Interviewer: The binder, a nanobody, covers a largely helical surface and a neighbouring loop on a predicted transcriptional regulator from Hahella.

The target sequence is: MYIGKLAKLTGTTPKAIRHYEALGLLPEPQRREKYRVYSDDDVEAVTLIKQAQSLGFKLSELRKLVEGVNVSEGFPFDAAIAMVKLKRETLHEEMQAIQSLDKRLKQLQEDLQNSSCRC

The starting nanobody is: DVQLQESGGGSVQAGGSLTLSCTASGLIRHIIRSGWYRQAPGKERELIATIYLGGLIYYKDSVQGRFIITRDNTGDNTKSTVTLQMNRLKPEDTAVYYCNTRSGRTGKDTWGQGTRVTVSS

Here is the predicted structure of the unmutated complex.
């Protein structure tokens, strides 16, 4: 299939697909004359990249993971686990910051209500 | 490395449901990807669904929303069972269905023997 159909099937754009190729997240496509030709494996790969991004992973993080792949060592399980753990730690810190801000706003709201009281 | 045993399949009327099962045994802790392919008569084998380590899932567009892939590993990590629930079956779903697993250690694929599914109109 050509890049237009790949983009449609995956809910992406040809520009995004070319960007994934440039980052090494997709293999260099086969060509029929001067046109890029893609397979079901490419549909699967683009789908996975989009799912990882929806979990909050940046393309730069995904690139670092794949750059660490060595054919003699197989899939980089330890690096992938570490990347996920770090992402979860970052999210937890953000959740705590949001809770702290809400608590401060609650106190401000109470202070304003008390000051407006004619008791 | 791993041994695959497929089960399920058979004949069903259009609109019906079937469940395919694939149980892997042996060195299952290295499996990073499991999935299902199918081959209709006179056609090339096509990928229809995969499930990855971590639970990321791919579906081919033609089965999205009708097929559900799940994975259940035993607590001692001796067996991994991948299930394909096929709902609202159509005559065009008639094919031989193949289970596939990929080792993260070797990159090697292991294939099941194939399971026949027939959907009559």
């Amino acid at each position: 299939m050509y890049i237009g159909k790949l983009a449609k099937l995956t809910g992406t754009t040809p520009k995004a697909i070319r960007h994934y190729e440039a980052l090494g997240l997709l293999p260099e496509p086969q060509r029929r004359e001067k046109y890029r030709v893609y397979s079901d494996d490419d549909v699967e790969a683009v789908t996975l990249i989009k799912q990882a991004q929806s979990l909050g992973f940046k393309l730069s993080e995904l690139r670092k993971l794949v750059e660490g792949v060595n054919v003699s060592e197989g899939f980089p399980f330890d690096a992938a686990i570490a990347m996920v753990k770090l992402k979860r730690e970052t999210l937890h810190e953000e959740m705590q910051a949001i809770q702290s801000l809400d608590k401060r706003l609650k106190q401000l709201q109470e202070d304003l209500q008390n000051s407006s009281c004619r008791c | 490395d791993v041994q695959l045993q497929e089960s399920g399949g058979g004949s069903v009327q259009a609109g019906g449901s079937l469940t395919l099962s694939c149980t892997a045994s042996g060195l299952i802790r290295h499996i990073i990807r499991s999935g299902w392919y199918r081959q209709a008569p006179g056609k090339e084998r096509e990928l229809i669904a995969t499930i990855y380590l971590g639970g990321l899932i791919y579906y081919k567009d033609s089965v999205q929303g009708r097929f559900i892939i799940t994975r259940d590993n035993t607590g001692d990590n001796t067996k991994s069972t991948v299930t394909l629930q096929m709902n609202r079956l159509k005559p065009e779903d008639t094919a031989v269905y193949y289970c596939n697993t990929r080792s993260g250690r070797t990159g090697k694929d292991t294939w099941g023997q194939g399971t026949r599914v027939t959907v009559s109109s």

What does that surface offer?

Designer: The target's helices present acidic Asp40 and Glu44, polar Thr47 and Gln51, and nonpolar Leu9, Val43 and Leu48. Phe75 in the loop and nearby Phe77 form an aromatic patch. Numbering is sequential along each chain, not by an antibody scheme. All structures and binding effects here are computed, not measured.

Interviewer: Start with L56M/Y58L, both in CDR2.

Designer: Predicted affinity falls sharply from the starting design. Leu56 ordinarily rests on the target's Leu48 and Gln51, and Tyr58 on its Val43, Glu44 and Thr47. The mutant has no reliable pose. Leucine may cover the helix less well than a ring, but either substitution could be responsible.

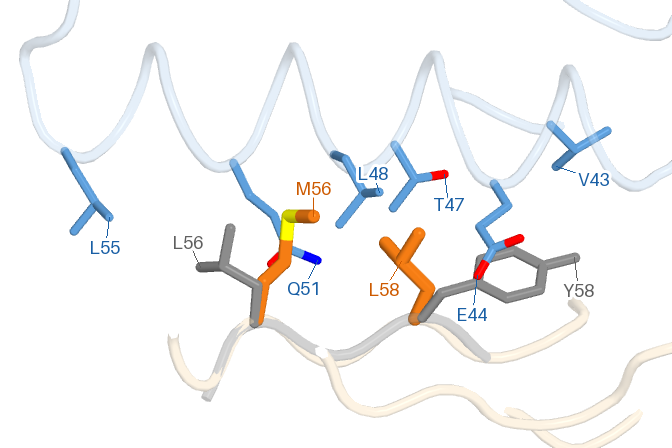
L56M/Y58L overlaid on the earlier pose near target Glu44, Thr47, Leu48 and Gln51, with old side chains gray, new ones orange and target residues blue. Throughout, dashed lines are the polar contacts of just the one model drawn; the text follows the consensus of the predictions, so the two can differ.

Interviewer: What about Y52W/L53F, in the same loop?

Designer: Predicted affinity rises greatly, making this the best design so far. Like the tyrosine, Trp52 hydrogen-bonds to the target's Glu44 and lies against it and Leu48. Position 53 goes from touching only the target's Phe77 to reaching Phe75 too. Larger aromatic faces plausibly bury more nonpolar surface, though their shares cannot be separated. Both carry forward.

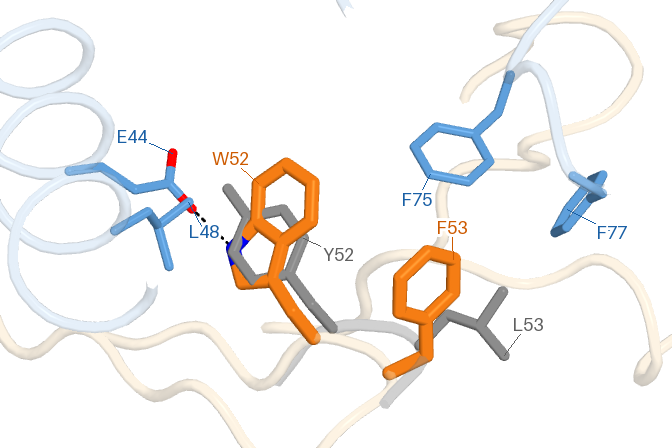
Y52W/L53F beside target Glu44, Leu48, Phe75 and Phe77.

Interviewer: And T50Y in CDR2 with G104H in CDR3?

Designer: That mutant is far less likely to bind, by the model. Thr50 normally hydrogen-bonds to the target's Glu44, and Gly104 makes a backbone-to-backbone hydrogen bond with its Phe75. Rings may crowd these close approaches, but the placement is too uncertain to tell.

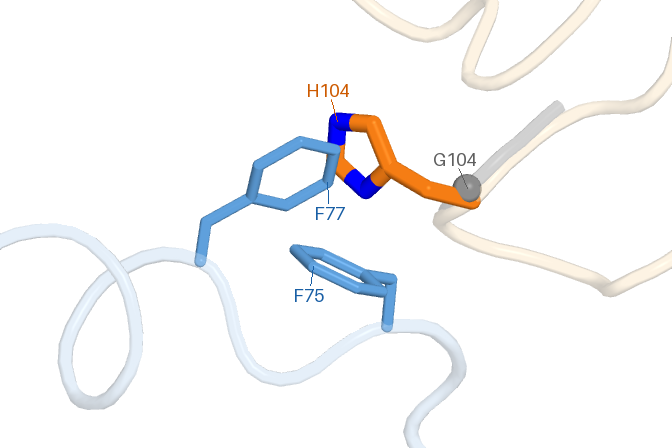
G104H overlaid on the earlier pose, near target Phe75 and Phe77.

Interviewer: How does R33F in CDR1 fare alongside G104I?

Designer: It underperforms badly in silico, with no dependable pose. Phenylalanine cannot reproduce Arg33's salt bridge to the target's Glu44, and a branched side chain at 104 might disturb the backbone pairing with its Phe75.

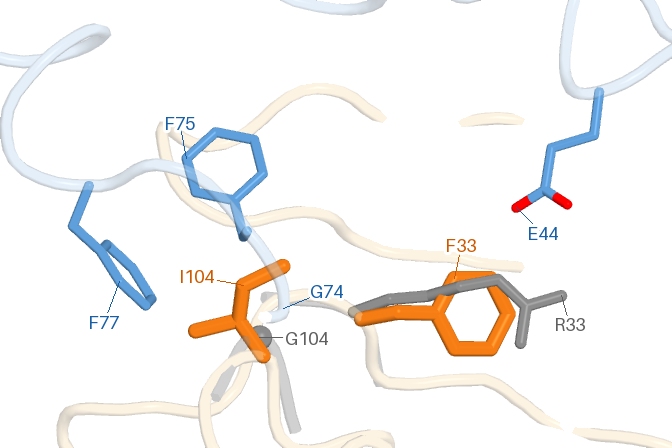
R33F/G104I on the earlier pose, with target Glu44, Gly74, Phe75 and Phe77.

Interviewer: What does H30Y in CDR1 do with I57L in CDR2?

Designer: The pair is expected to enhance affinity, and joins the best design so far. His30 only grazes the target's Phe77, whereas Tyr30 packs against it. Leu57 keeps isoleucine's backbone hydrogen bond to the target's Gln51. The added aromatic contact is the visible change, although neither substitution is tested alone.

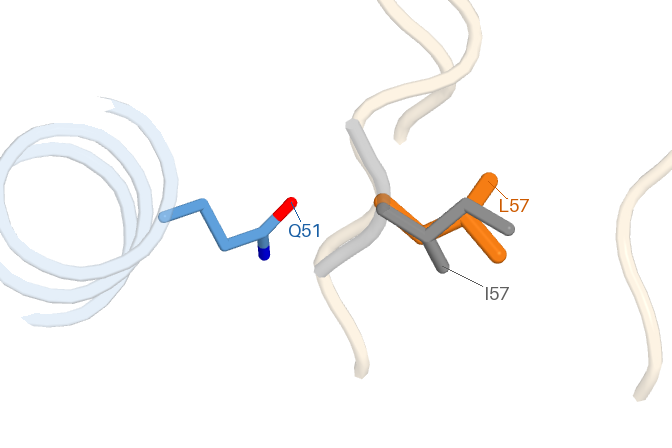
I57L next to target Gln51.

Interviewer: Next comes I32G in CDR1, with L56V.

Designer: Predicted affinity decreases steeply, and the model cannot settle on a complex. Ile32 had leaned on the target's Phe77, and Leu56 on its Leu48 and Gln51. Both substitutions shrink a hydrophobic side chain, which probably leaves gaps.

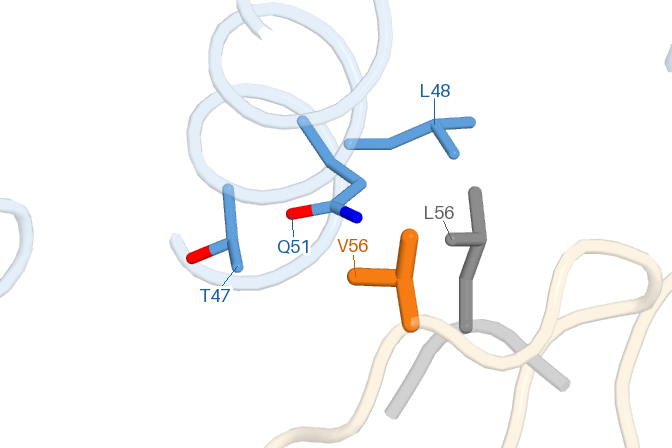
L56V near target Thr47, Leu48 and Gln51.

Interviewer: What happens with R33S and, in CDR3, R105P?

Designer: They are expected to reduce affinity greatly. Serine lacks the charge for Arg33's salt bridge with the target's Glu44. Arg105 only brushes the target's Glu73, Gly74 and Phe77, but proline could constrain the backbone beside Gly104. Without a trustworthy pose, both explanations remain inferences.

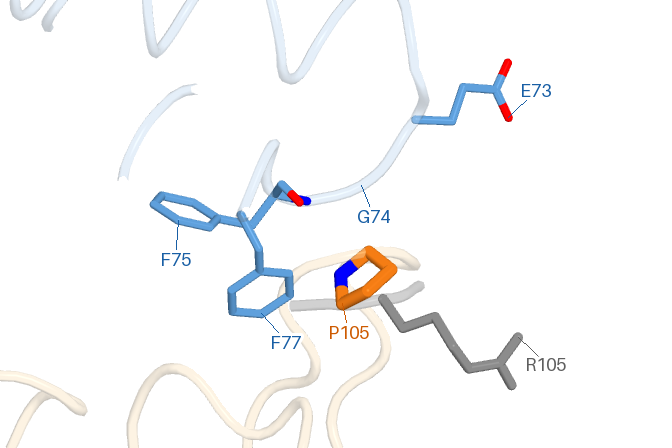
R105P superimposed on the earlier pose, near target Glu73, Gly74, Phe75 and Phe77.

Interviewer: And Y30W/G104V?

Designer: By the model, binding becomes much less likely, and no clear pose emerges. Tryptophan may fit the target's Phe77 differently from Tyr30. However, histidine, isoleucine and valine at 104 all appear in poorly faring mutants, suggesting that the backbone bond to the target's Phe75 favors glycine.

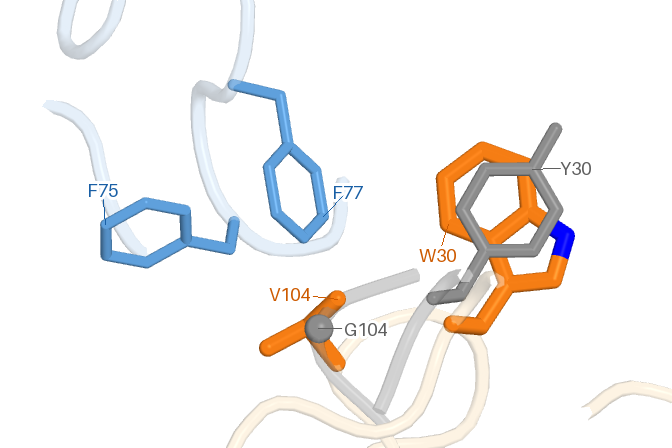
Y30W/G104V beside target Phe75 and Phe77.

Interviewer: How about Y30R/T50I?

Designer: Predicted affinity falls a long way. Arginine replaces the ring lying on the target's Phe77, while isoleucine keeps threonine's branching but lacks the hydroxyl suited to bonding with its Glu44. The model offers no firm arrangement to distinguish these effects.

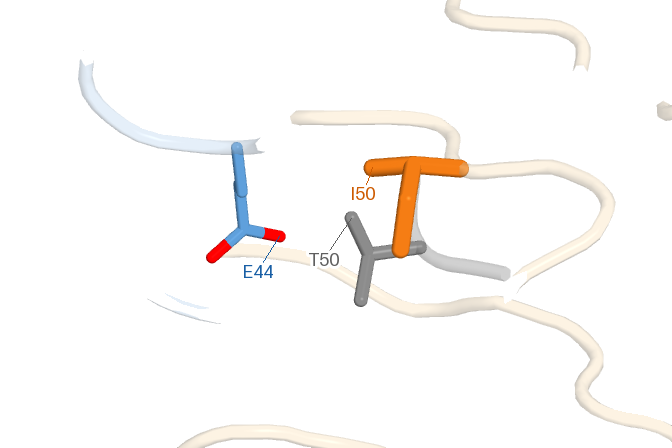
T50I beside target Glu44.

Interviewer: What comes of Y30E/R105L?

Designer: This mutant underperforms the best design so far in silico. Leu105 sits against the target's Phe77, which arginine merely skims, but Glu30 hardly reaches that ring, where tyrosine had packed. A carboxylate is a poor partner for an aromatic face, so the loss may outweigh the gain.

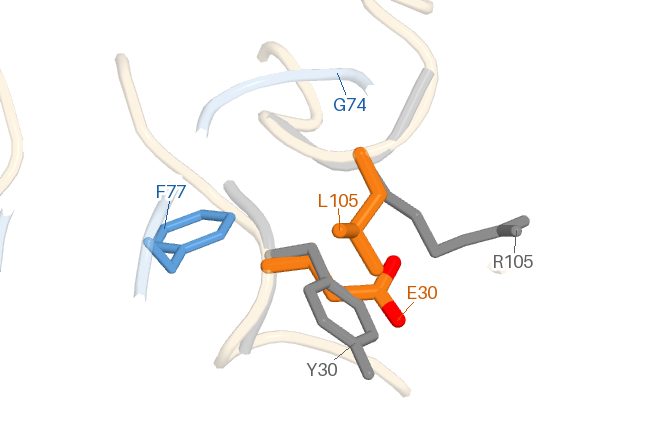
Y30E/R105L near target Gly74 and Phe77.

Interviewer: Now Y58I, with T106M in CDR3.

Designer: Predicted affinity decreases markedly, leaving the pose unresolved. Thr106 has no consistent contact with the target, whereas Tyr58 covers its Val43 and Glu44. Losing that ring is the likelier cause, echoing the mutant with leucine there.

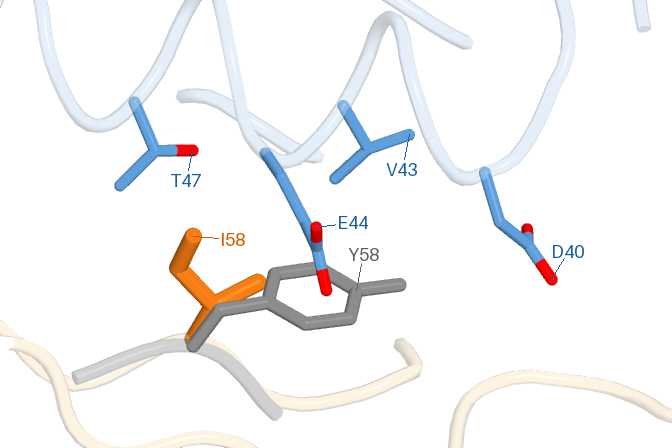
Y58I among target Asp40, Val43, Glu44 and Thr47.

Interviewer: And T50I/L57I?

Designer: The mutant is much less likely to bind, by the model, and has no convincing placement. Isoleucine at 57 already supports the backbone bond to the target's Gln51 in the starting design. Suspicion therefore falls on removing Thr50's hydrogen bond to the target's Glu44.

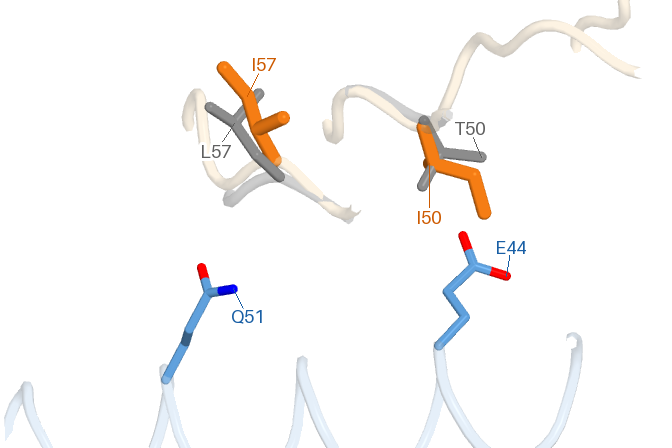
T50I/L57I laid over the earlier pose, with target Glu44 and Gln51.

Interviewer: What does F53Y/L57G give?

Designer: A large fall in predicted affinity. Gly57 retains the backbone bond to the target's Gln51, but Tyr53 touches only its Phe77, giving up Phe75. Elsewhere, the binder's Tyr30 leaves the target's Phe77, and the binder's Leu56 leaves the target's Leu48. Glycine may loosen CDR2, or the added hydroxyl may shift it.

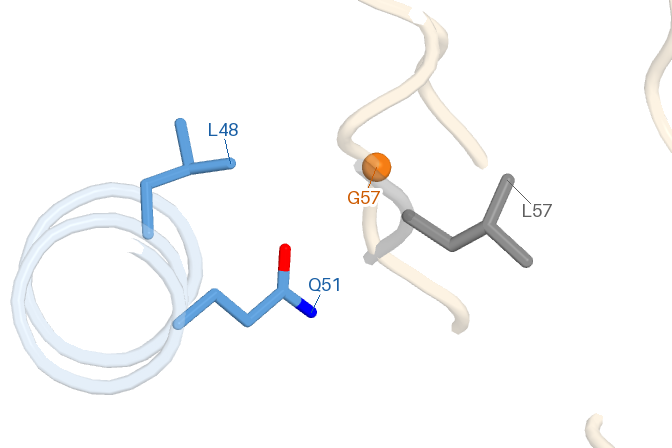
L57G near target Leu48 and Gln51.

Interviewer: How does F53I/L56F compare?

Designer: Predicted affinity increases, and this becomes the best design so far. Phe56 keeps leucine's contacts with the target's Leu48 and Gln51 and extends to its Ala52 and Leu55. Ile53 loses the target's Phe75 and scarcely meets Phe77. Wider coverage of the nonpolar helix face seems to more than compensate.

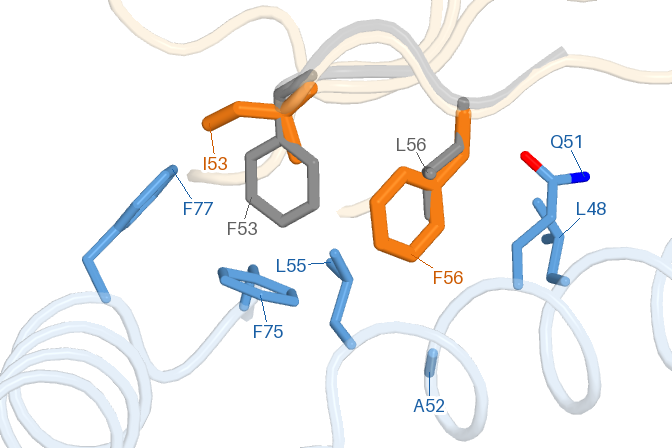
F53I/L56F with target Leu48, Gln51, Ala52, Leu55, Phe75 and Phe77.

Interviewer: And F56L/R105S?

Designer: That is expected to reduce affinity. Leu56 retreats to the target's Leu48 and Gln51, losing Ala52 and Leu55. Ser105, like arginine, makes only glancing contacts around the target's Gly74 and Phe77. This supports the value of Phe56 without isolating it.

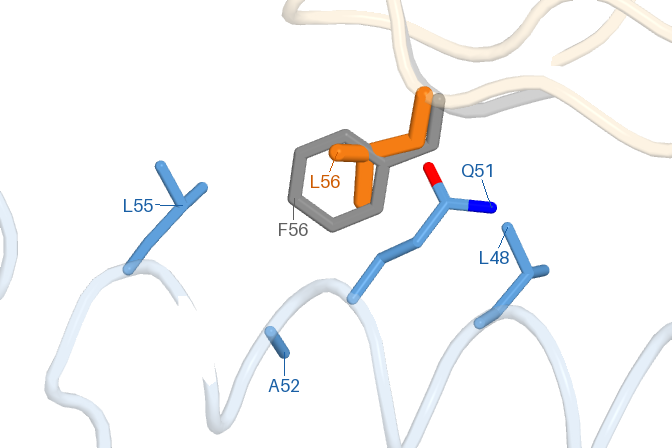
F56L against target Leu48, Gln51, Ala52 and Leu55.

Interviewer: What about T50N/F56K?

Designer: It underperforms heavily in silico, with no credible pose. Lysine brings a charge where Phe56 covers the target's Leu48, Ala52 and Leu55. Asparagine can donate a hydrogen bond, but may not meet the target's Glu44 with Thr50's geometry.

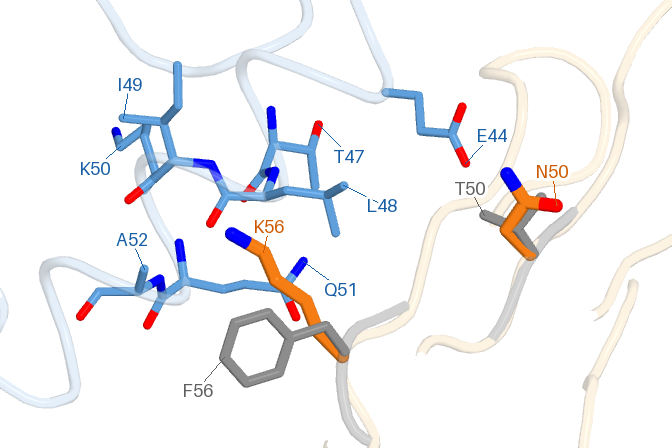
T50N/F56K on the earlier pose, near target Glu44, Leu48, Gln51 and Ala52.

Interviewer: And I53L/Y58K?

Designer: Predicted affinity falls sharply, and the binder's placement is uncertain. Ile53 has little contact with the target's Phe77, and leucine is accommodated there in the starting design. That points toward position 58, where lysine, despite the nearby acids, may not replace tyrosine's flat contact with the target's Val43 and Glu44.

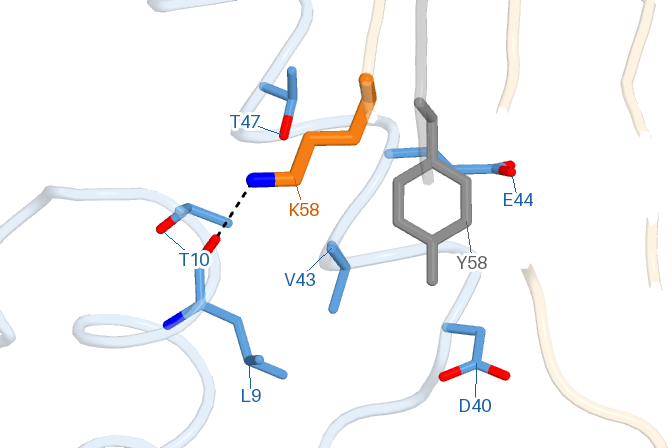
Y58K near target Leu9, Asp40, Val43, Glu44 and Thr47.

Interviewer: Which design is best overall?

Designer: The one carrying H30Y/Y52W/L53I/L56F/I57L. It far outperforms the start in silico, with a confidently predicted interface.

Its sequence is: DVQLQESGGGSVQAGGSLTLSCTASGLIRYIIRSGWYRQAPGKERELIATIWIGGFLYYKDSVQGRFIITRDNTGDNTKSTVTLQMNRLKPEDTAVYYCNTRSGRTGKDTWGQGTRVTVSS

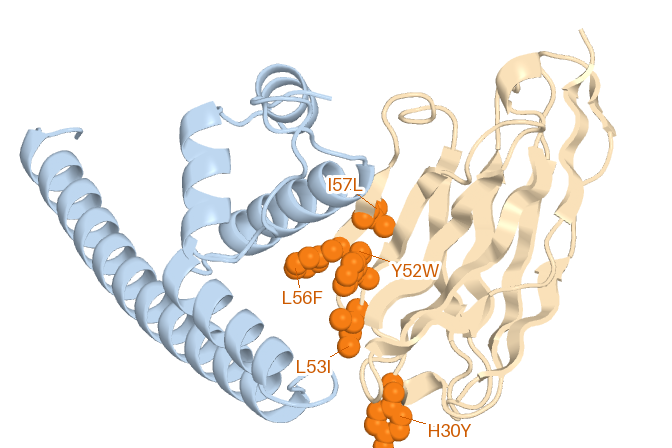
The final complex, with the target pale blue, the binder pale orange and side chains that differ from the start as orange spheres.

Interviewer: So what does this target want from a binder?

Designer: The predictions favor surrounding the target's Glu44 with a positive charge at binder position 33, a small hydroxyl side chain at 50 and a hydrogen-bonding aromatic at 52, with the binder's Leu47 and Tyr58 packed alongside. They favor phenylalanine at 56, spanning the target's Leu48, Gln51, Ala52 and Leu55, and leucine or isoleucine at 57, whose backbone bonds to Gln51.

The target's Phe75 and Phe77 suit the binder's hydrophobic Ile32, with Gly104 pairing to Phe75's backbone. Tyr30 comes with a predicted gain, though its packing is not among the final design's main contacts, and position 53 need not be aromatic. In the framework, Asp61 touches the target's Leu9 and Lys60 forms a salt bridge with its Asp40, while the binder's Glu46 sits near that same acid, a possible repulsion left untested.

Since substitutions come in pairs, individual causes remain inferred. Still, the predictions argue against replacing the binder's Arg33, Thr50, Tyr58 or Gly104, shrinking positions 32 or 56, putting glycine at 57, or placing charges at 30 or 56.